# Reading a minibinder's interface with a DUF1214 domain

The surface this binder covers is an exposed strand edge and its neighbouring loops on a bacterial DUF1214 domain-containing protein. The 74-residue minibinder lays its first strand along that edge, pairing backbone to backbone, while its helix leans against a target tryptophan. Every structure and binding outcome described here is computed, not measured.

Target sequence: MEALVVEVRPPACDYWMFALHNHWLESLDYRFRKIHVNKHTAAYRPDGTVQIVVAARDPGLPNWLDPCGHRSGTMCLRWIRAKTHPDPVTRVVKLTYRGAPLKDIE

Starting binder: GKRYYYDSQFIQARLLLEPGEDPDEAEAAFLAEFLAFLAAQGLPGVPIEIKRDPNGISLIVRVPFLIVEDDDDN

Structure prediction before any mutation:
């Protein structure tokens, strides 16, 4: 299974959010799918970083987002009232089913 | 008094390439759609970073907004 791994260190800010949209902002079905994470819902690493994993199947990671089967899509990271605007670091990885939840992707 | 801070938006649009698809044609079409989307958002002419990898094409923009806020909350 391929996954998009997104990593960032959120700065001091009033709010931040990371959301998936289908092609050009048509809403995904947010009631039944995990399509966003924000300052208050994210699982943070002890060093203050956040790893978000976008994958078609739940990898057992705390910040999993479901791309809902689309071949194209947009991810949007917003920083609200922040003094810095760090770019997320992104990479495509292959995930192998392991039978147990992962803690982190290296 | 006035306060200065920023909202910002990092947008990454990604297209997964199909096997046998011409990546140059796919990129051109995807970019044309993305430019139309940006124009509709009031962002014509923003710099776009284009990245390819074996599986897809990514289009990236960064939209910082300087915000001036009055201390009087009216």
């Amino acid at each position: 299974m391929e996954a998009l791994v997104v990593e960032v260190r959120p700065p001091a800010c009033d709010y931040w959010m990371f959301a998936l949209h289908n092609h050009w902002l048509e809403s995904l079905d947010y009631r039944f799918r995990k399509i966003h994470v924000n300052k208050h819902t994210a699982a943070y690493r002890p060093d203050g970083t956040v790893q978000i994993v976008v994958a078609a199947r739940d990898p057992g990671l705390p910040n999993w987002l479901d791309p809902c089967g689309h071949r194209s899509g947009t991810m949007c990271l917003r920083w609200i009232r922040a003094k810095t605007h760090p770019d997320p670091v992104t990479r495509v990885v292959k995930l192998t089913y392991r039978g147990a939840p992962l803690k982190d992707i290296e | 008094g006035k306060r200065y801070y920023y909202d910002s938006q990092f947008i990454q649009a990604r297209l997964l390439l199909e096997p046998g698809e011409d990546p140059d044609e796919a990129e051109a079409a995807f970019l044309a759609e993305f430019l139309a989307f940006l124009a509709a958002q009031g962002l014509p002419g923003v710099p776009i970073e284009i990245k390819r990898d074996p599986n897809g094409i990514s289009l990236i923009v960064r939209v910082p907004f300087l915000i001036v806020e009055d201390d009087d909350d009216n």

Each design makes one mutation in the incumbent, the best binder so far, and is compared with it.

## E33→Q

True or false: E33→Q would impair recognition of the target?

False; predicted recognition stays steady, and the starting binder remains the incumbent. In the binder's helix, E33 hydrogen-bonds to target H23 and rests against W24. Glutamine keeps only the W24 contact, so the hydrogen bond seems dispensable.

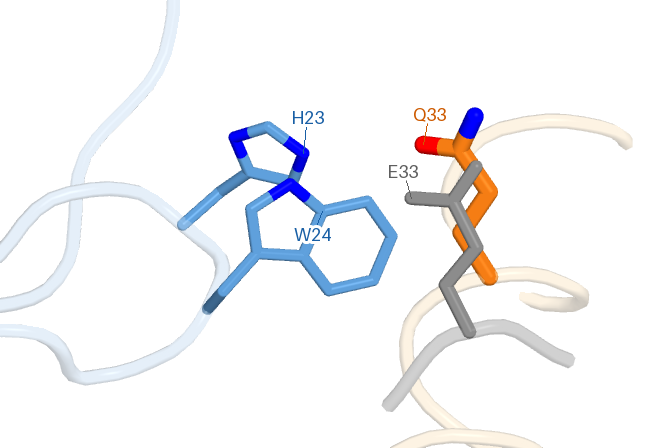
E33→Q beside target H23 and W24, with the old side chain gray, the new one orange and target residues blue. In every panel, a dashed line is a polar contact in that particular model; the text counts only contacts that most of the models share.

## E18→N

Is E18→N worth making?

Not for binding; no change is expected, and the incumbent stays. Both side chains lie against target R71 from a binder loop, suggesting that this contact tolerates a shorter, neutral residue.

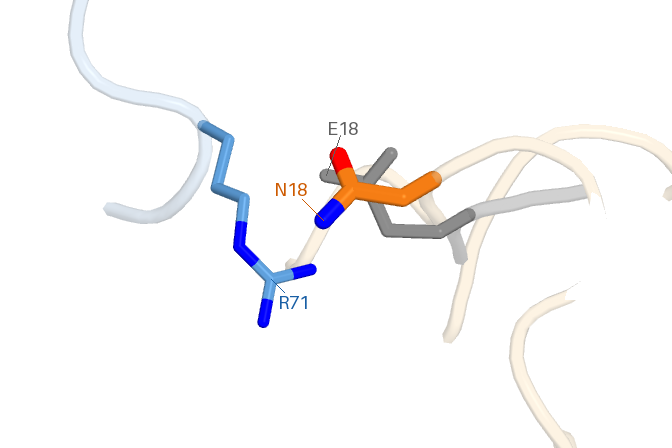
E18→N beside target R71.

## E21→Q

Should E21→Q be a priority when choosing binders to make?

There is no particular reason; predicted binding is unchanged, so it is set aside. Loop residue E21 forms a salt bridge with target R71, whereas glutamine's position is uncertain. The charge pair apparently adds little by itself.

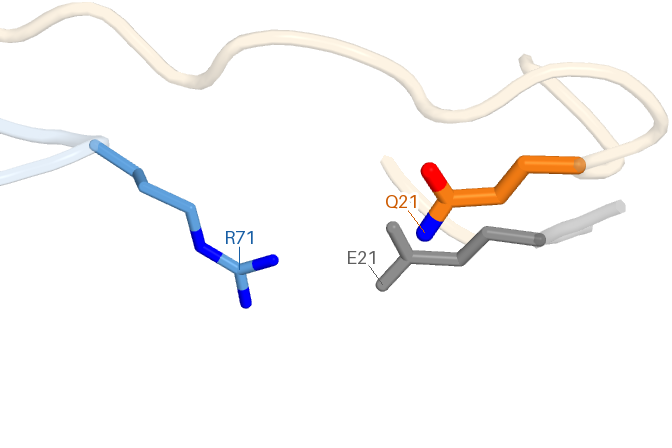
E21→Q beside target R71.

## A13→K

Would A13→K impair recognition of the target?

No; recognition is predicted to improve, and this design becomes the incumbent. On the binder's first strand, alanine only grazes target G73 and T74. Lysine reaches far enough to hydrogen-bond to the backbone of target H23, which may help. Elsewhere, binder K51 gains a hydrogen bond to target T90, though binder D53 comes near the like-charged target E2.

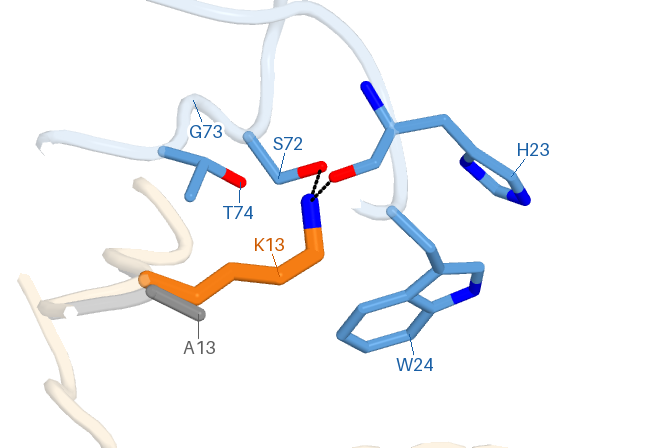
A13→K among target H23, W24, S72, G73 and T74.

## P64→K

Is it worth putting P64→K into the binder?

Probably, yes. A gain in binding is predicted, making this the new incumbent. Proline, on the third strand, has no lasting contact with the target, while lysine lies against target H85. Binder S8 also gains a hydrogen bond to H85, although K51 loses its bond to target T90. Closer engagement of H85 may explain the gain, as may removing a proline, which generally suits strands poorly.

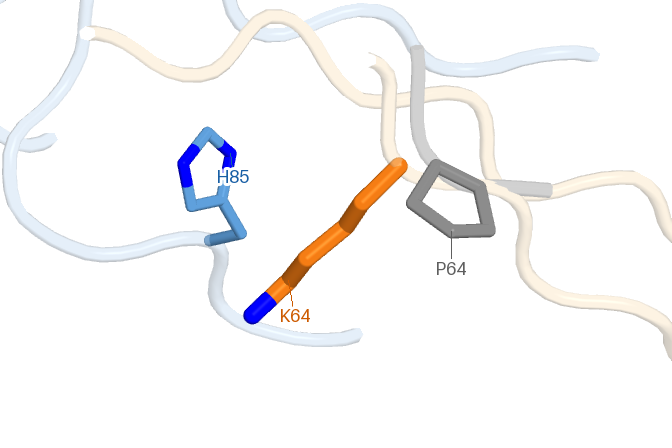
P64→K beside target H85.

## K13→W

Does K13→W deserve priority?

Not particularly; modelled binding is about the same, and K13 stays. In the incumbent, lysine hydrogen-bonds to target T74 and the H23 backbone. Tryptophan gives up H23 but both bonds to and presses against T74. The two long side chains seem to offer comparable benefits by different means.

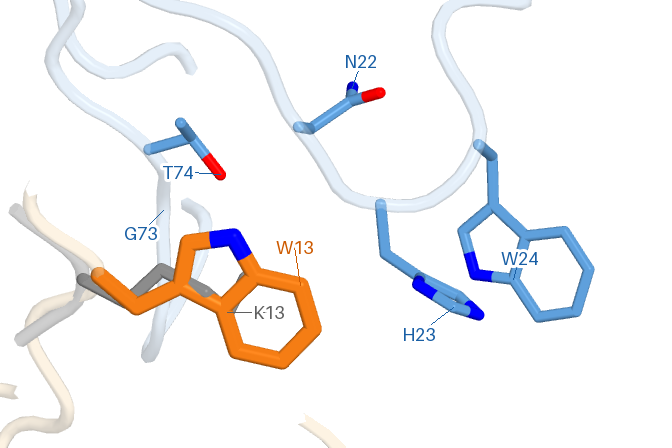
K13→W among target N22, H23, W24, G73 and T74.

## L15→E

True or false: L15→E would weaken recognition?

False; predicted recognition holds level, and the incumbent stands. Leucine, on the first strand, rests against target R71, whereas glutamate only brushes S72. Binder R14 and L16 lose backbone hydrogen bonds to the target, while binder F10 and I11 gain packing contacts farther along the edge, possibly in compensation.

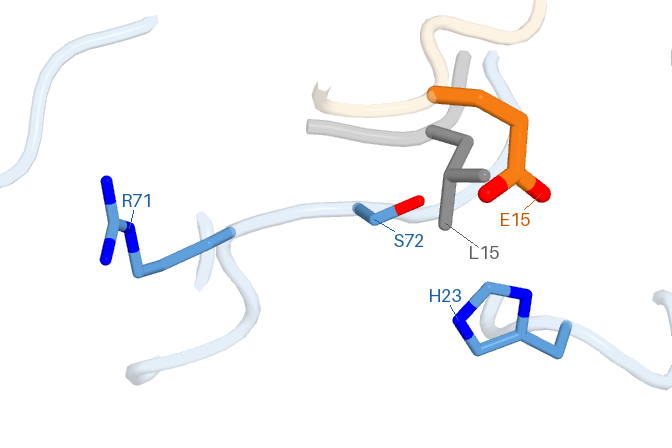
L15→E near target H23, R71 and S72.

## V63→S

Would V63→S be worthwhile?

Probably, yes. A large gain in binding is predicted, and this design takes over as incumbent. Neither residue at this third-strand position keeps in contact with the target. Binder Y5 newly meets target K83 and binder R14 meets target L4, while other contacts disappear, including S8's hydrogen bond to target H85. These shifts do not explain so large a gain; an indirect effect on the binder's shape is possible.

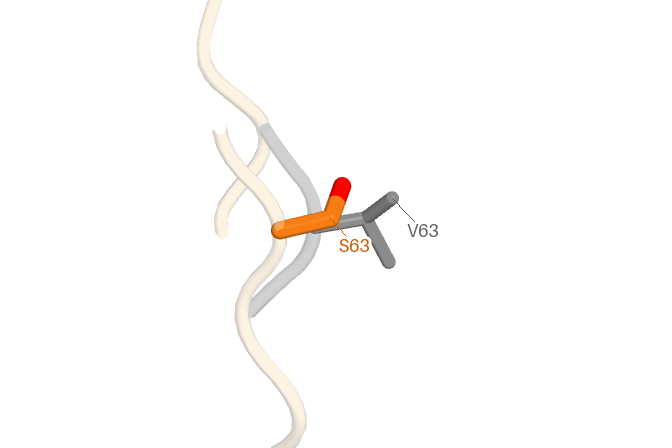
V63→S, with no target residue close enough to be drawn.

## D7→N

Should D7→N move up the list of binders to make?

There is no particular reason; predicted binding is unchanged, and D7 stays. Both first-strand residues hydrogen-bond to the backbone of target R81, and asparagine also touches I80. That bond evidently needs no negative charge.

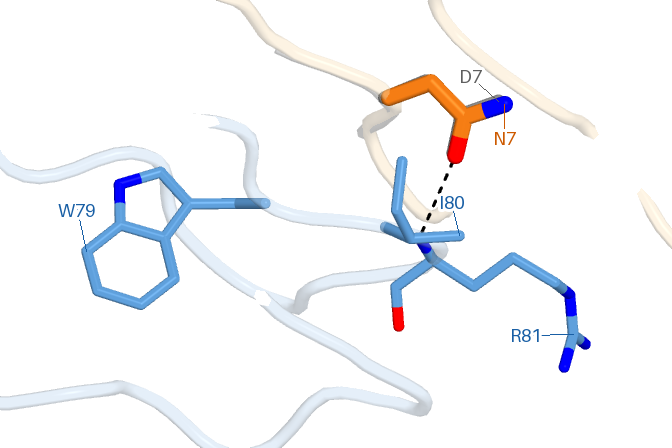
D7→N near target W79, I80 and R81.

## R62→Q

Is it true that R62→Q would impair recognition?

Yes; predicted recognition is greatly impaired, and the mutation is dropped. From the third strand, R62 forms a salt bridge with target D87. The shorter, neutral glutamine scarcely reaches D87, and binder F10 and S8 lose their contacts with target D87 and H85, respectively. The charge pair probably helps hold this loop against the binder.

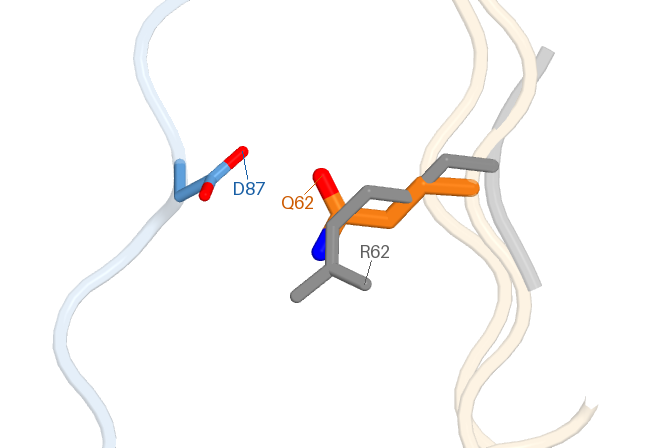
R62→Q beside target D87.

## Q9→T

Is Q9→T worth a try?

Probably not; binding is predicted to fall, so Q9 stays. Glutamine extends from the first strand across target C76 and R78, but threonine touches only R78. Although threonine generally suits strands, it seems too short to cover this patch.

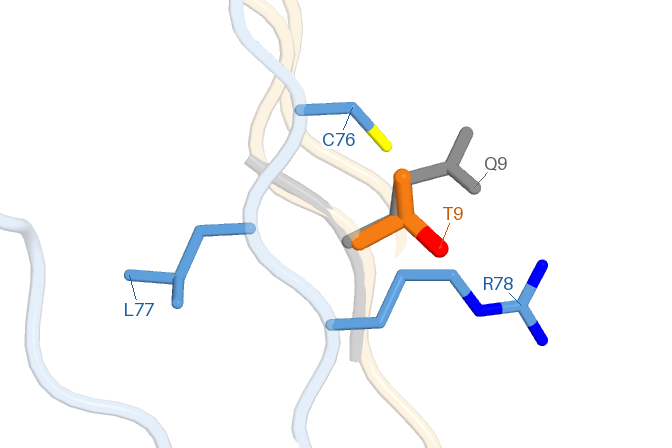
Q9→T near target C76, L77 and R78.

## I11→E

Should I11→E be made ahead of other binders?

Nothing argues for it; expected binding is unchanged, and the incumbent remains. Isoleucine, on the first strand, only skims target T74, M75 and C76. Glutamate sits more closely against T74 and C76, but burying part of a charged side chain may offset the added contact.

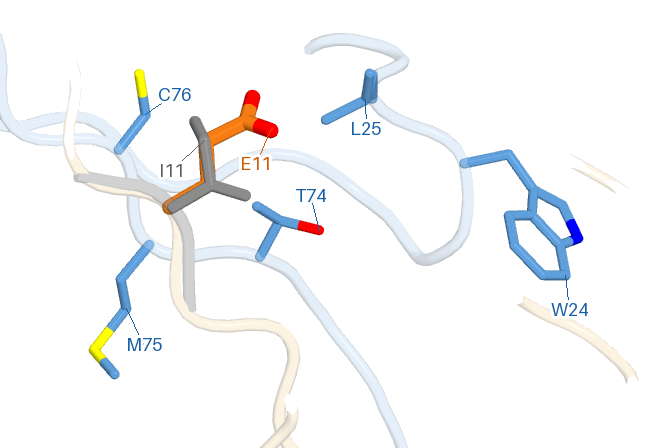
I11→E among target W24, L25, T74, M75 and C76.

## K51→Q

True or false: K51→Q would harm recognition?

False; predicted recognition stays steady, and K51 is kept. By now this second-strand lysine makes only glancing contact with target T90, so little seems lost when glutamine makes no consistent contact.

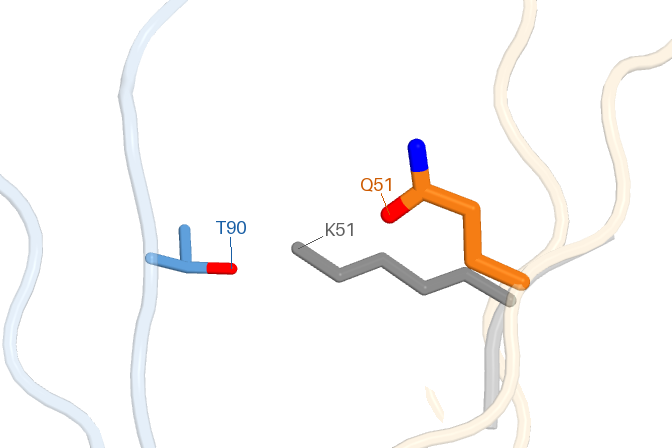
K51→Q near target T90.

## R14→T

Is there anything to gain from R14→T?

Not for binding; no change is expected, and the incumbent holds. Threonine loses arginine's contact with target L4 but preserves the first strand's backbone hydrogen bond to G73. Binder Q12 also gains a hydrogen bond to target T90, which may make up the difference.

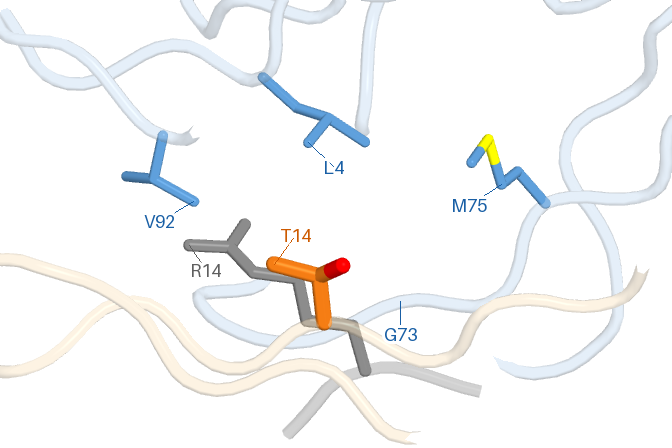
R14→T among target L4, G73, M75 and V92.

## F10→V

Should F10→V be prioritized?

No, deprioritize it; predicted binding falls sharply, and F10 stays. Both residues pair with the backbone of target L77, but only phenylalanine reaches from the first strand to D87 and P88. The ring probably supplies packing that the smaller valine cannot.

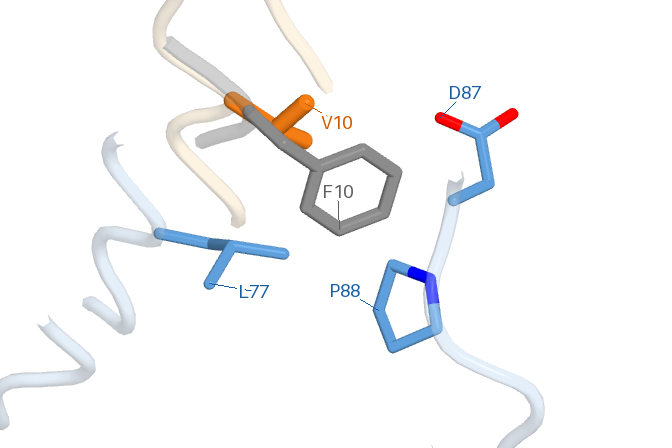
F10→V near target L77, D87 and P88.

## R62→Y

Would R62→Y impair recognition of the target?

Yes; recognition is predicted to suffer, so R62 is retained. Tyrosine lies against target D87 but cannot form a salt bridge, and binder F10 again loses contact with D87. The drop is smaller than with glutamine, suggesting that bulk partly substitutes for charge.

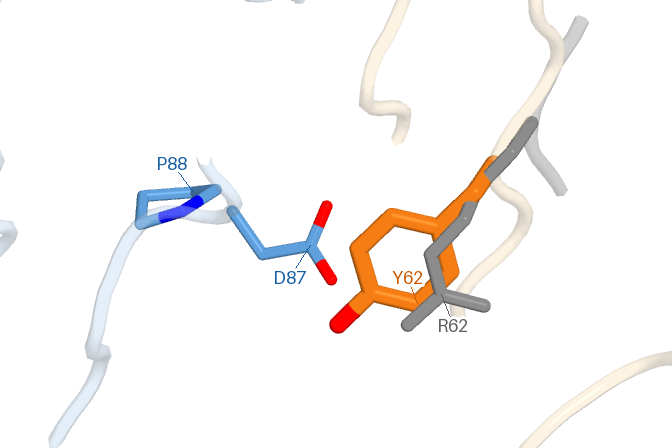
R62→Y beside target D87 and P88.

## S8→M

Is S8→M worth including?

Probably not; binding is predicted to fall steeply, and S8 stays. Methionine keeps serine's backbone bond to target W79 and its contact with H85, and adds packing against W79. However, binder Y6 loses its backbone hydrogen bonds to target R81 and A82. The larger side chain may wedge this end of the first strand away from the target.

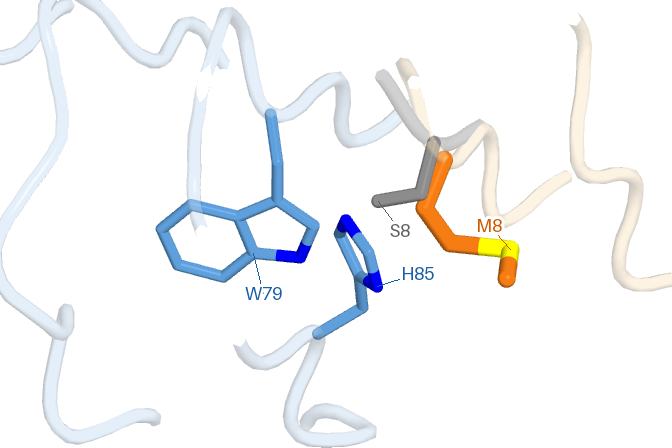
S8→M beside target W79 and H85.

## Q12→A

Does Q12→A belong among the first binders to make?

No, deprioritize it; predicted binding falls, and the incumbent stays. Alanine preserves the first strand's backbone bond to target M75 but loses glutamine's side-chain contact with it. Covering that methionine appears to matter beyond the backbone pairing.

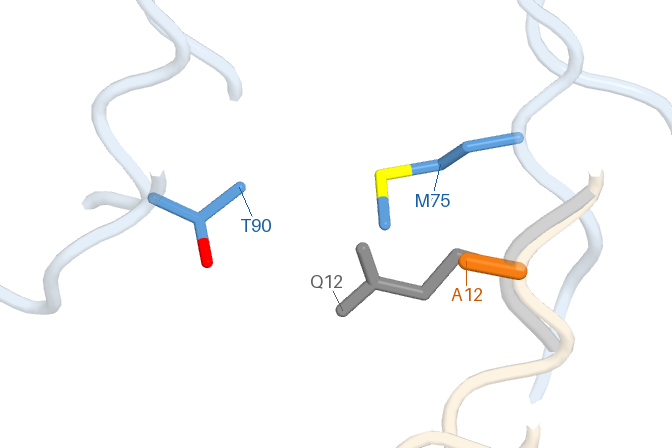
Q12→A near target M75 and T90.

## The resulting binder

The best design carries A13→K, V63→S and P64→K. It is predicted to bind far better than the starting binder, and its interface is modelled with confidence.

Final binder: GKRYYYDSQFIQKRLLLEPGEDPDEAEAAFLAEFLAFLAAQGLPGVPIEIKRDPNGISLIVRSKFLIVEDDDDN

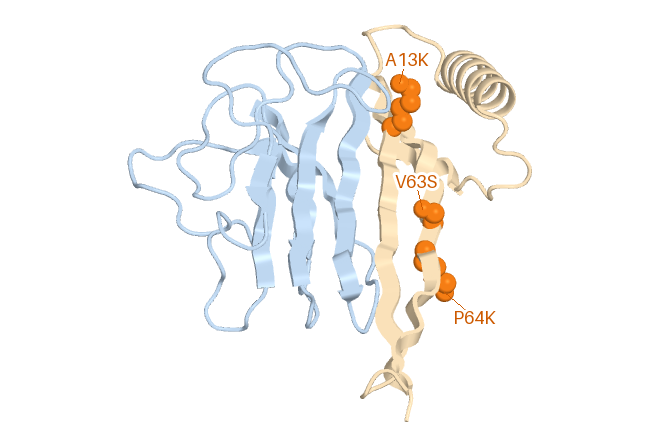
The final complex, with the target pale blue, the binder pale orange and side chains that differ from the start as orange spheres.

## What this target wants

The predictions favor a binder strand, running from Y6 to L16, that pairs with the target's edge between R71 and A82. Along it they favor a small residue at position 8, a large ring at 10 against target D87 and P88, and side chains as long as glutamine at 9 and 12 to cover target C76, R78 and M75. At 13, lysine is favored over alanine and tryptophan does about as well, although K13 has no persistent target contact in the final model.

On the binder's third strand, the predictions favor arginine at 62 to pair with target D87, lysine at 64 against target H85, and serine at 63 for reasons the contacts leave unclear. Binder F34 and F37 cover target W24, but neither was varied.

Binder positions 7, 11, 14, 15, 18, 21, 33 and 51 each tolerate the single substitution tried. The changes to avoid, on these predictions, are adding bulk at 8, shortening 9, 10 or 12, and removing the positive charge at 62.